The binder covers a largely helical face near the N-terminus of its target, a nuclear transport factor 2 family protein from Bacteroidota. Aromatic, small and polar side chains share this surface, which is bordered by loops and a short stretch of strand. The binder is a 63-residue minibinder with two helices. All structures and binding effects described here are computed predictions, not measurements.

Target sequence: MVTETFAKSFADTWAAAWNAHNLDAILSHYSDNFTIETPMAAKLLAGNEGVVHGKEAVREYWQIGLQRIPDLHFEILDVLTGINSLTIYYINTATGRKSAESLFFNDTGKIHRAFVMYS

Starting binder sequence: RRFGDLSPEEQEEVYRRILREFIAILERKLAELERSGRDDAATRRKMRRLRDAIRELRRKLAQ

Modelled complex:
Amino acid sequence: MVTETFAKSFADTWAAAWNAHNLDAILSHYSDNFTIETPMAAKLLAGNEGVVHGKEAVREYWQIGLQRIPDLHFEILDVLTGINSLTIYYINTATGRKSAESLFFNDTGKIHRAFVMYS
Amino acid sequence: RRFGDLSPEEQEEVYRRILREFIAILERKLAELERSGRDDAATRRKMRRLRDAIRELRRKLAQ
């Protein structure tokens, strides 16, 4: 099971990468072939059904997000632990939007699947 | 071996590796800005934020 200590520490580091607006730091948490499912991709990417595959495509998608929200800042509200996963519940203080993001780890501690849910 | 099968100590070592990678990435960005020679207010602000973040991450790694 993912420990509470790891989950809280990882979530803080994950949010710090986003708050630094550094795509390399953000992507360092993810496997090369990871998949993210998020309603925001369907909104921002023409023809996309809300799923983005692979680091290169996700980098391009996240670049758009950071450009649209230049004052993006995540604050963690809670962290929930699973067997091989954790969920970060957080707020983007730039927009007031709350999100739950479930992150599934591979055997080396990289995220290989992510699911985003918005309030 | 699944990540959740790792002991608490093994999970802590993965977290320390994550911190080291993060610090290295921020240090590379800071070095790029220093080499650019730009001295406007926006660049100085970015560099200050990077130095503060690196300091905090190094403090966490030292625990």

Each design applies one or more substitutions to the template, the best binder so far, and is compared with it.

## Design 1: I25D

Ile25, in the binder's first helix, packs against target Asp24 and Ala25. Replacing it with aspartate makes predicted affinity fall sharply. The new side chain keeps only the Ala25 contact, and probably suffers from bringing a negative charge close to target Asp24.

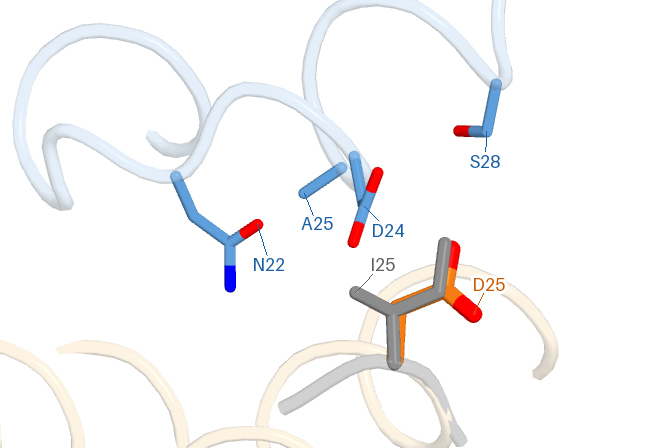
I25D beside target Asn22, Asp24, Ala25 and Ser28, with the old side chain gray, the new one orange and target residues blue. Only one of the repeated predictions is pictured each time, with dashes for its possible hydrogen bonds; the text follows the consensus of the predictions, so the two can differ.

## Design 2: R2N

Arg2 lies in the binder's N-terminal loop, against target Asn84. R2N is predicted to be neutral. Asparagine keeps the contact, suggesting that arginine's length and charge are dispensable.

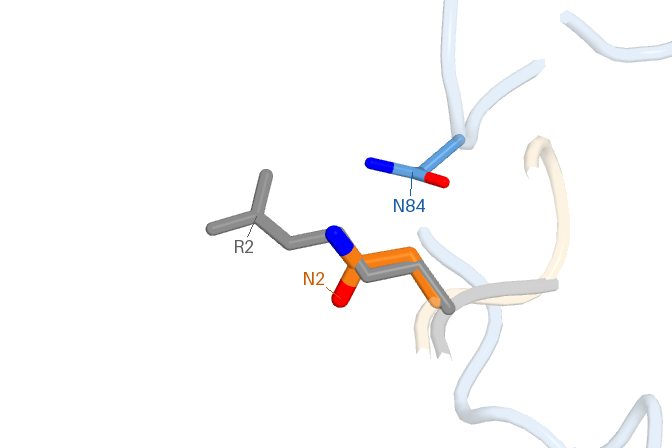
R2N next to target Asn84.

## Design 3: Y15R

Binder Tyr15, in the first helix, rests on target Phe6, Ser9 and Phe10. With arginine here, the design ranks lower. Arg15 no longer reaches Phe10, and binder Gln11 loses target Phe6, although binder Lys60 gains packing on target Asp12. A charged group may be poorly accommodated beside these aromatic rings.

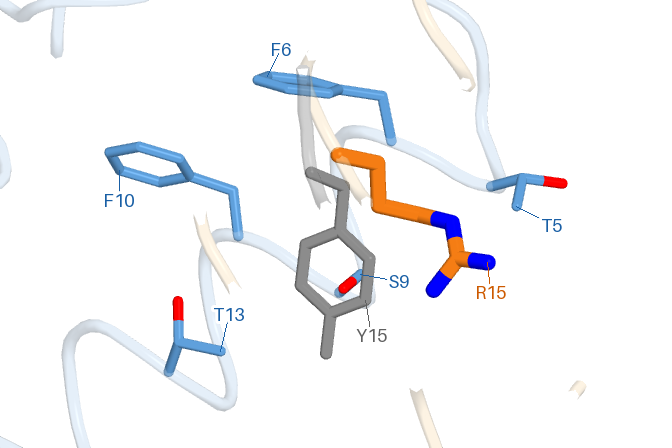
Y15R with target Thr5, Phe6, Ser9, Phe10 and Thr13.

## Design 4: Y15T

Threonine now replaces the same tyrosine on target Phe6, Ser9 and Phe10. The ranking is essentially unchanged, even though Thr15 only grazes Phe6 and Ser9. Arginine's penalty therefore seems to come from its charge or shape, more than from the missing ring.

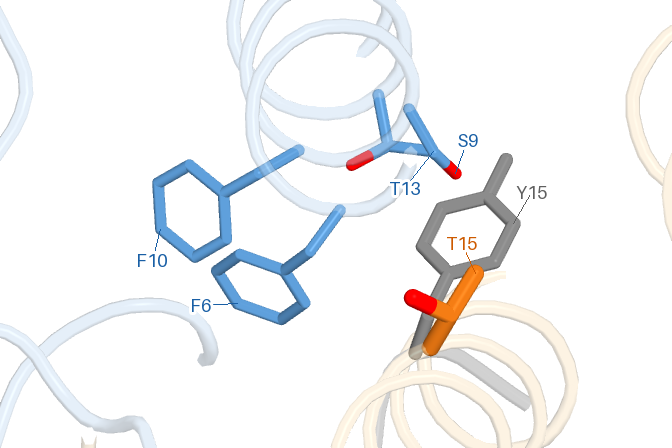
Y15T with target Phe6, Ser9, Phe10 and Thr13.

## Design 5: L26N

Leu26, in the binder's first helix, makes glancing contact with target Asn22. L26N is predicted to be deleterious. The asparagine does form a hydrogen bond to Asn22, but this may not repay the cost of desolvating an amide and placing a poor helix former here.

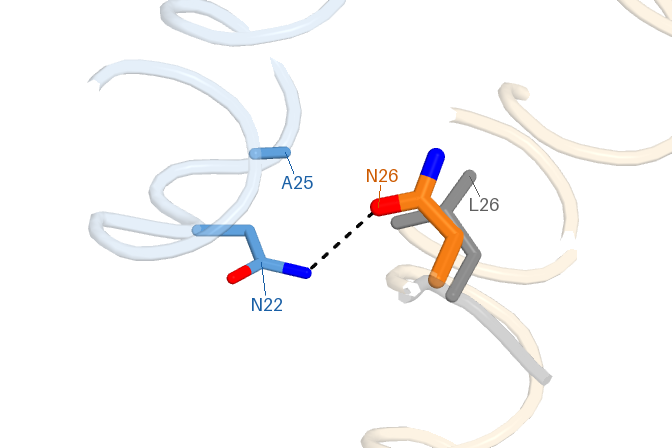
L26N near target Asn22 and Ala25.

## Design 6: L26A

Alanine replaces the same leucine at the edge of target Asn22. Predicted affinity holds steady. Ala26 also just brushes Asn22, while binder Glu21 gains contact with target Ser28, and binder Arg49 with target Ala20 and His21. Size appears to matter little here when the residue is nonpolar and favors a helix.

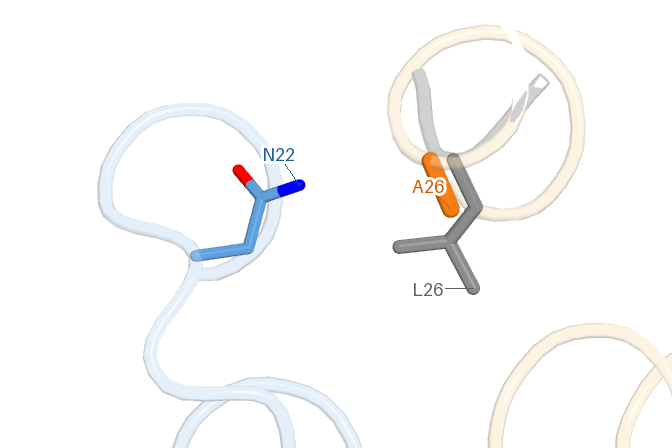
L26A near target Asn22.

## Design 7: P8A

Pro8 sits at the start of the binder's first helix and packs on target Thr3. The alanine variant ranks level with the template. Ala8 scarcely reaches Thr3, so this peripheral contact probably contributes little.

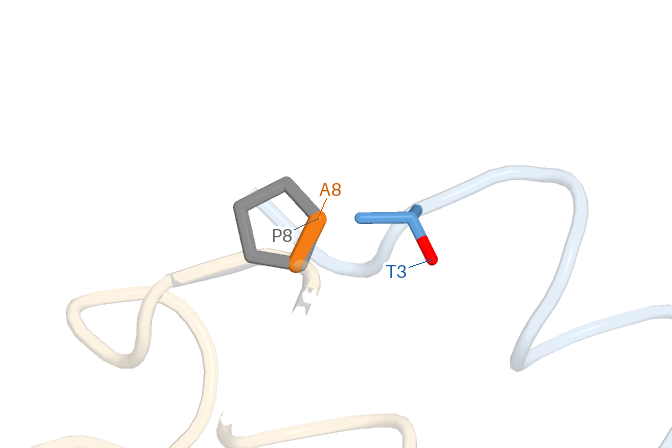
P8A opposite target Thr3.

## Design 8: E56F

Glu56, in the binder's second helix, has no persistent contact with the target. With phenylalanine in its place, predicted affinity rises greatly. The ring packs on target Asp12 and Ala16, plausibly covering unused surface while removing a negative charge near Asp12.

The interface also shifts. Binder Leu26 gains target Ala25, and binder Arg49 gains target Ala20 and His21. Binder Phe22 loses target Ala16 and Ala25, and binder Glu21 loses its salt bridge to target Lys110. This design becomes the template.

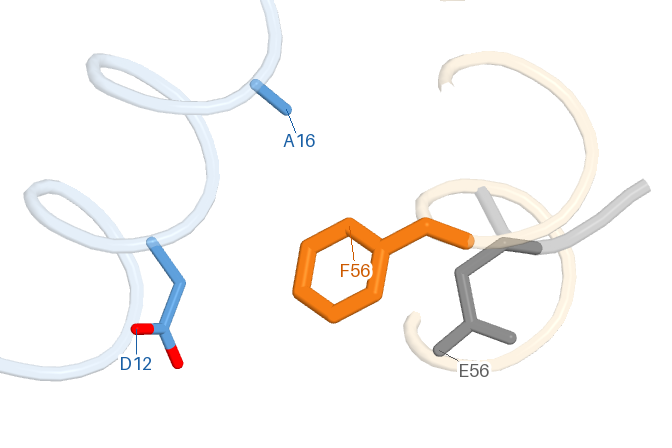
E56F facing target Asp12 and Ala16.

## Design 9: Y15V + I25N

In the new template, binder Tyr15 packs on target Phe6, Ser9 and Phe10 and hydrogen-bonds to Thr13 and the Ser9 backbone. Binder Ile25 still packs on target Asp24 and Ala25. The double substitution ranks far lower.

Val15 retains only Phe6 and Ser9, and Asn25 merely skims target Asp24, Ala25 and Ser28. The earlier results with threonine at 15 and aspartate at 25 cast suspicion on I25N, but the two effects are not separated.

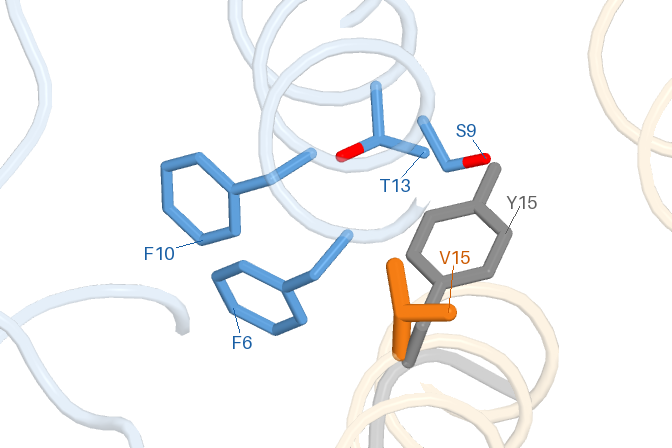
Y15V with target Phe6, Ser9, Phe10 and Thr13.

## Design 10: R2N + Y15R

This design combines substitutions at binder Arg2, which touches target Asn84, and binder Tyr15, with its aromatic packing and hydrogen bonds. Together they are predicted to be strongly deleterious.

Asn2 keeps Asn84. Arg15 lies on target Thr5, Phe6 and Ser9 without tyrosine's hydrogen bonds, and binder Pro8 and Gln11 lose their packing on target Thr3 and Phe6, respectively. Y15R is the likelier cause, since only it was unfavorable alone on the earlier template.

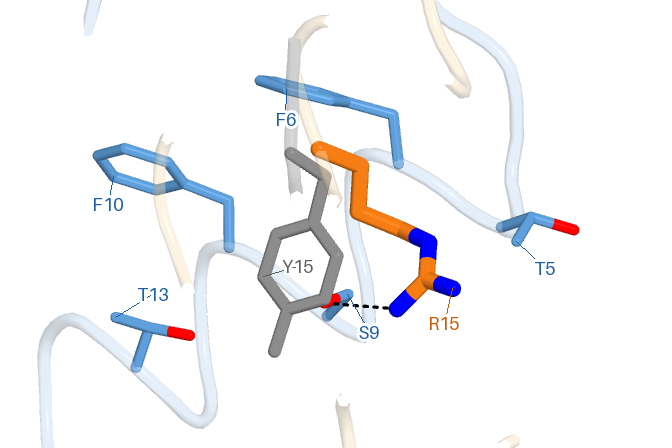
Y15R with target Thr5, Phe6, Ser9, Phe10 and Thr13.

## Design 11: R49I

From the binder's second helix, Arg49 packs on target Ala20 and His21 and hydrogen-bonds to the backbone of target Pro70. Predicted affinity falls steeply with isoleucine. Ile49 keeps only Ala20, being shorter and lacking a side-chain donor. Binder Phe56 and Leu57 also lose target Asp12 and Thr13, respectively, so arginine may help seat the whole helix.

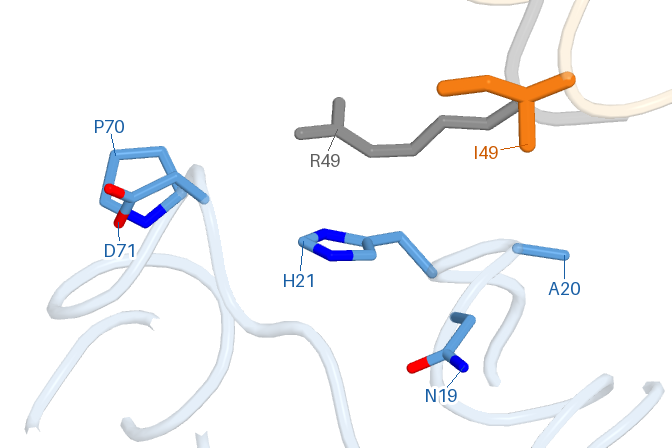
R49I with target Asn19, Ala20, His21, Pro70 and Asp71.

## Design 12: P8M + K29L

Both positions lie in the binder's first helix, where Pro8 packs on target Thr3 and Lys29 lightly touches target Asn22. The pair ranks much lower than the template.

Met8 and Leu29 make only marginal contact with those same partners, which does little to explain the drop. The loss of binder Arg49's packing on target Ala20 and His21 may contribute, but neither substitution can be singled out.

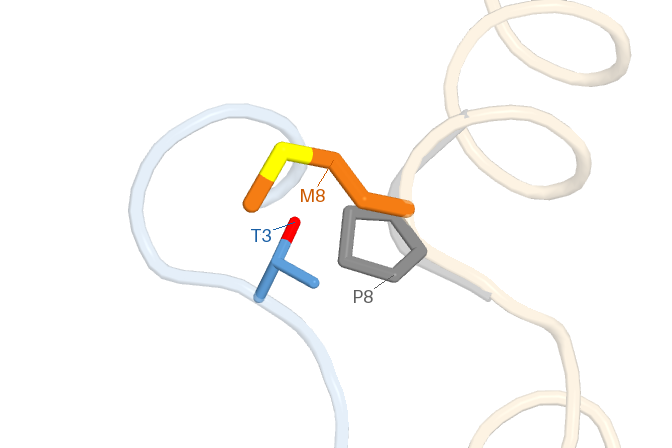
P8M opposite target Thr3.

## Design 13: K60R

Lys60, near the end of the binder's second helix, packs on target Ser9 and Asp12 and forms a salt bridge with the latter. K60R is predicted to be deleterious. Arginine preserves the salt bridge but loses Ser9, suggesting that the fit of the slimmer lysine matters alongside its charge.

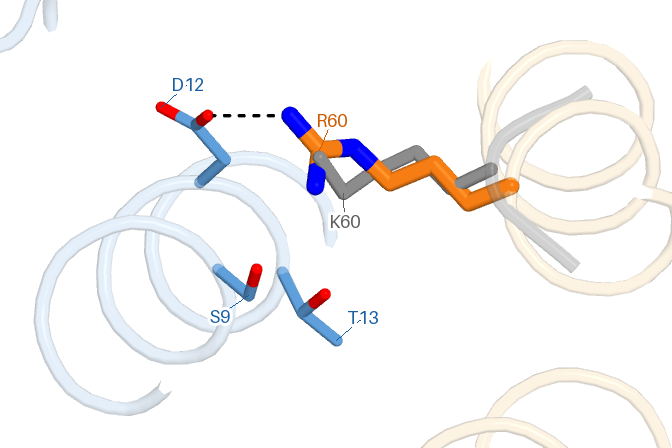
K60R with target Ser9, Asp12 and Thr13.

## Design 14: E12L

Glu12, in the binder's first helix, only just reaches target Thr5. Leucine here lowers predicted affinity. Its contact with Thr5 is equally faint, and binder Lys60 loses target Ser9. An exposed hydrophobic group may be unfavorable, but the contacts offer no clear explanation.

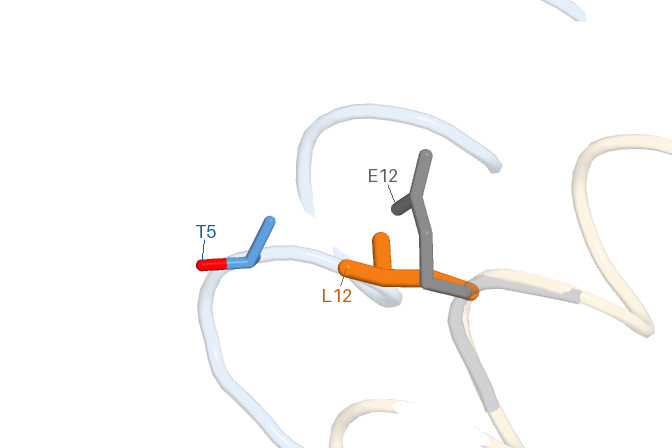
E12L near target Thr5.

## Design 15: R2P + F56H

Binder Arg2 packs on target Asn84, and binder Phe56 on target Asp12 and Ala16. Changing both is predicted to be beneficial, and the pair is carried forward.

His56 gives up Ala16 but hydrogen-bonds to Asp12 while still packing on it, as suits a polar ring beside a carboxylate. Pro2 grazes target Asn84 and Asp107 and may stiffen the binder loop, where Phe3 gains a backbone hydrogen bond to Asn84. Either substitution, or both, could account for the gain.

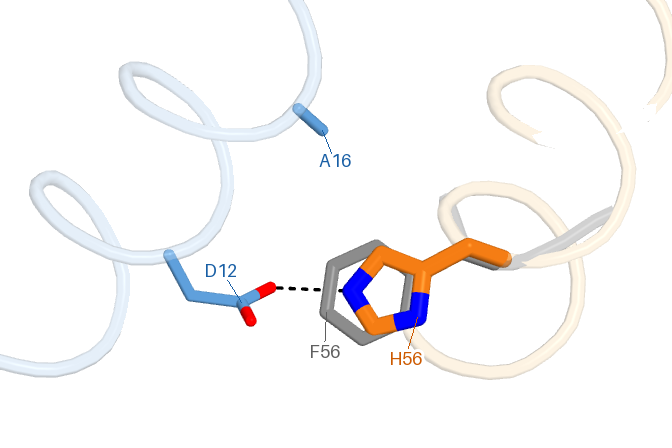
F56H facing target Asp12 and Ala16.

## Design 16: F22T

Phe22, midway along the binder's first helix, now packs on target Thr13 and Ala17. The threonine variant ranks higher and becomes the template. Thr22 keeps Thr13, releases Ala17 and forms a hydrogen bond with target His29. A small hydroxyl-bearing residue appears to match this partly polar site better than a bulky ring.

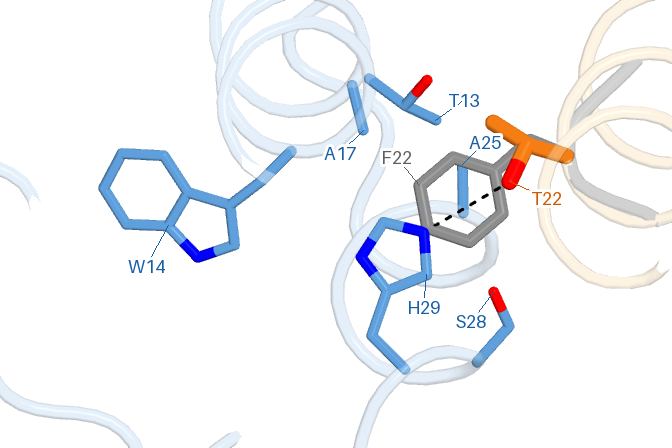
F22T among target Thr13, Trp14, Ala17, Ala25, Ser28 and His29.

## Design 17: L57M

Leu57, in the binder's second helix, lies against target Thr13 and Ala16. Methionine leaves predicted affinity about the same, and the template is retained. Met57 covers the same residues, so either nonpolar chain seems adequate.

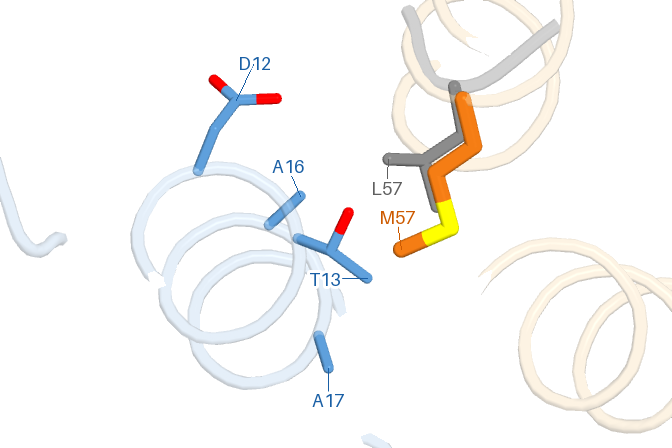
L57M with target Asp12, Thr13, Ala16 and Ala17.

## What the target favors

The best binder overall is design 16, which carries R2P + F22T + E56H relative to the start. It ranks far higher than the starting binder, and its interface is predicted with confidence.

Final binder sequence: RPFGDLSPEEQEEVYRRILRETIAILERKLAELERSGRDDAATRRKMRRLRDAIRHLRRKLAQ

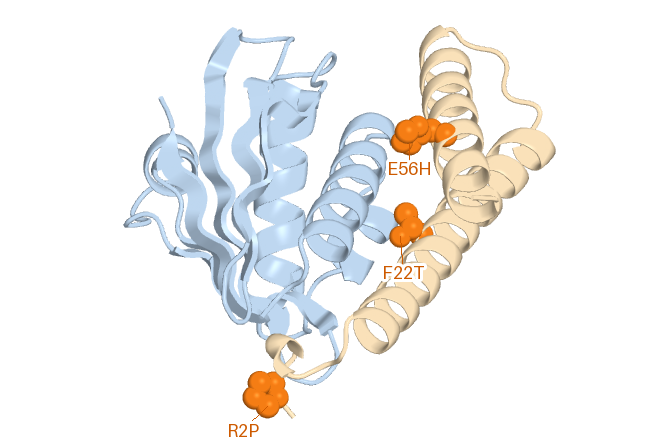
The final complex, with the target pale blue, the binder pale orange and side chains that differ from the start as orange spheres.

In the final model, binder Phe3, Tyr15 and Ile18 cover the aromatic patch around target Phe6. Binder Gly4 and Gln11 hydrogen-bond to the target's N-terminus, and binder Glu21 pairs with target Lys110. Of these binder positions only 15 was varied, and threonine was tolerated there on the starting template.

Elsewhere on the binder's first helix, the predictions favor threonine at 22 for target His29, isoleucine at 25 against target Asp24 and Ala25, and leucine or alanine at 26. On the second helix they favor arginine at 49 to reach the target's Pro70 backbone, and leucine or methionine at 57 over target Thr13 and Ala16. Target Asp12 is best served by lysine at 60 and a ring at 56, either phenylalanine or, together with Pro2, histidine.

The predictions argue against an acid at binder position 25 or 56, arginine at 15 or 60, asparagine at 26, isoleucine at 49, and leucine at the peripheral position 12.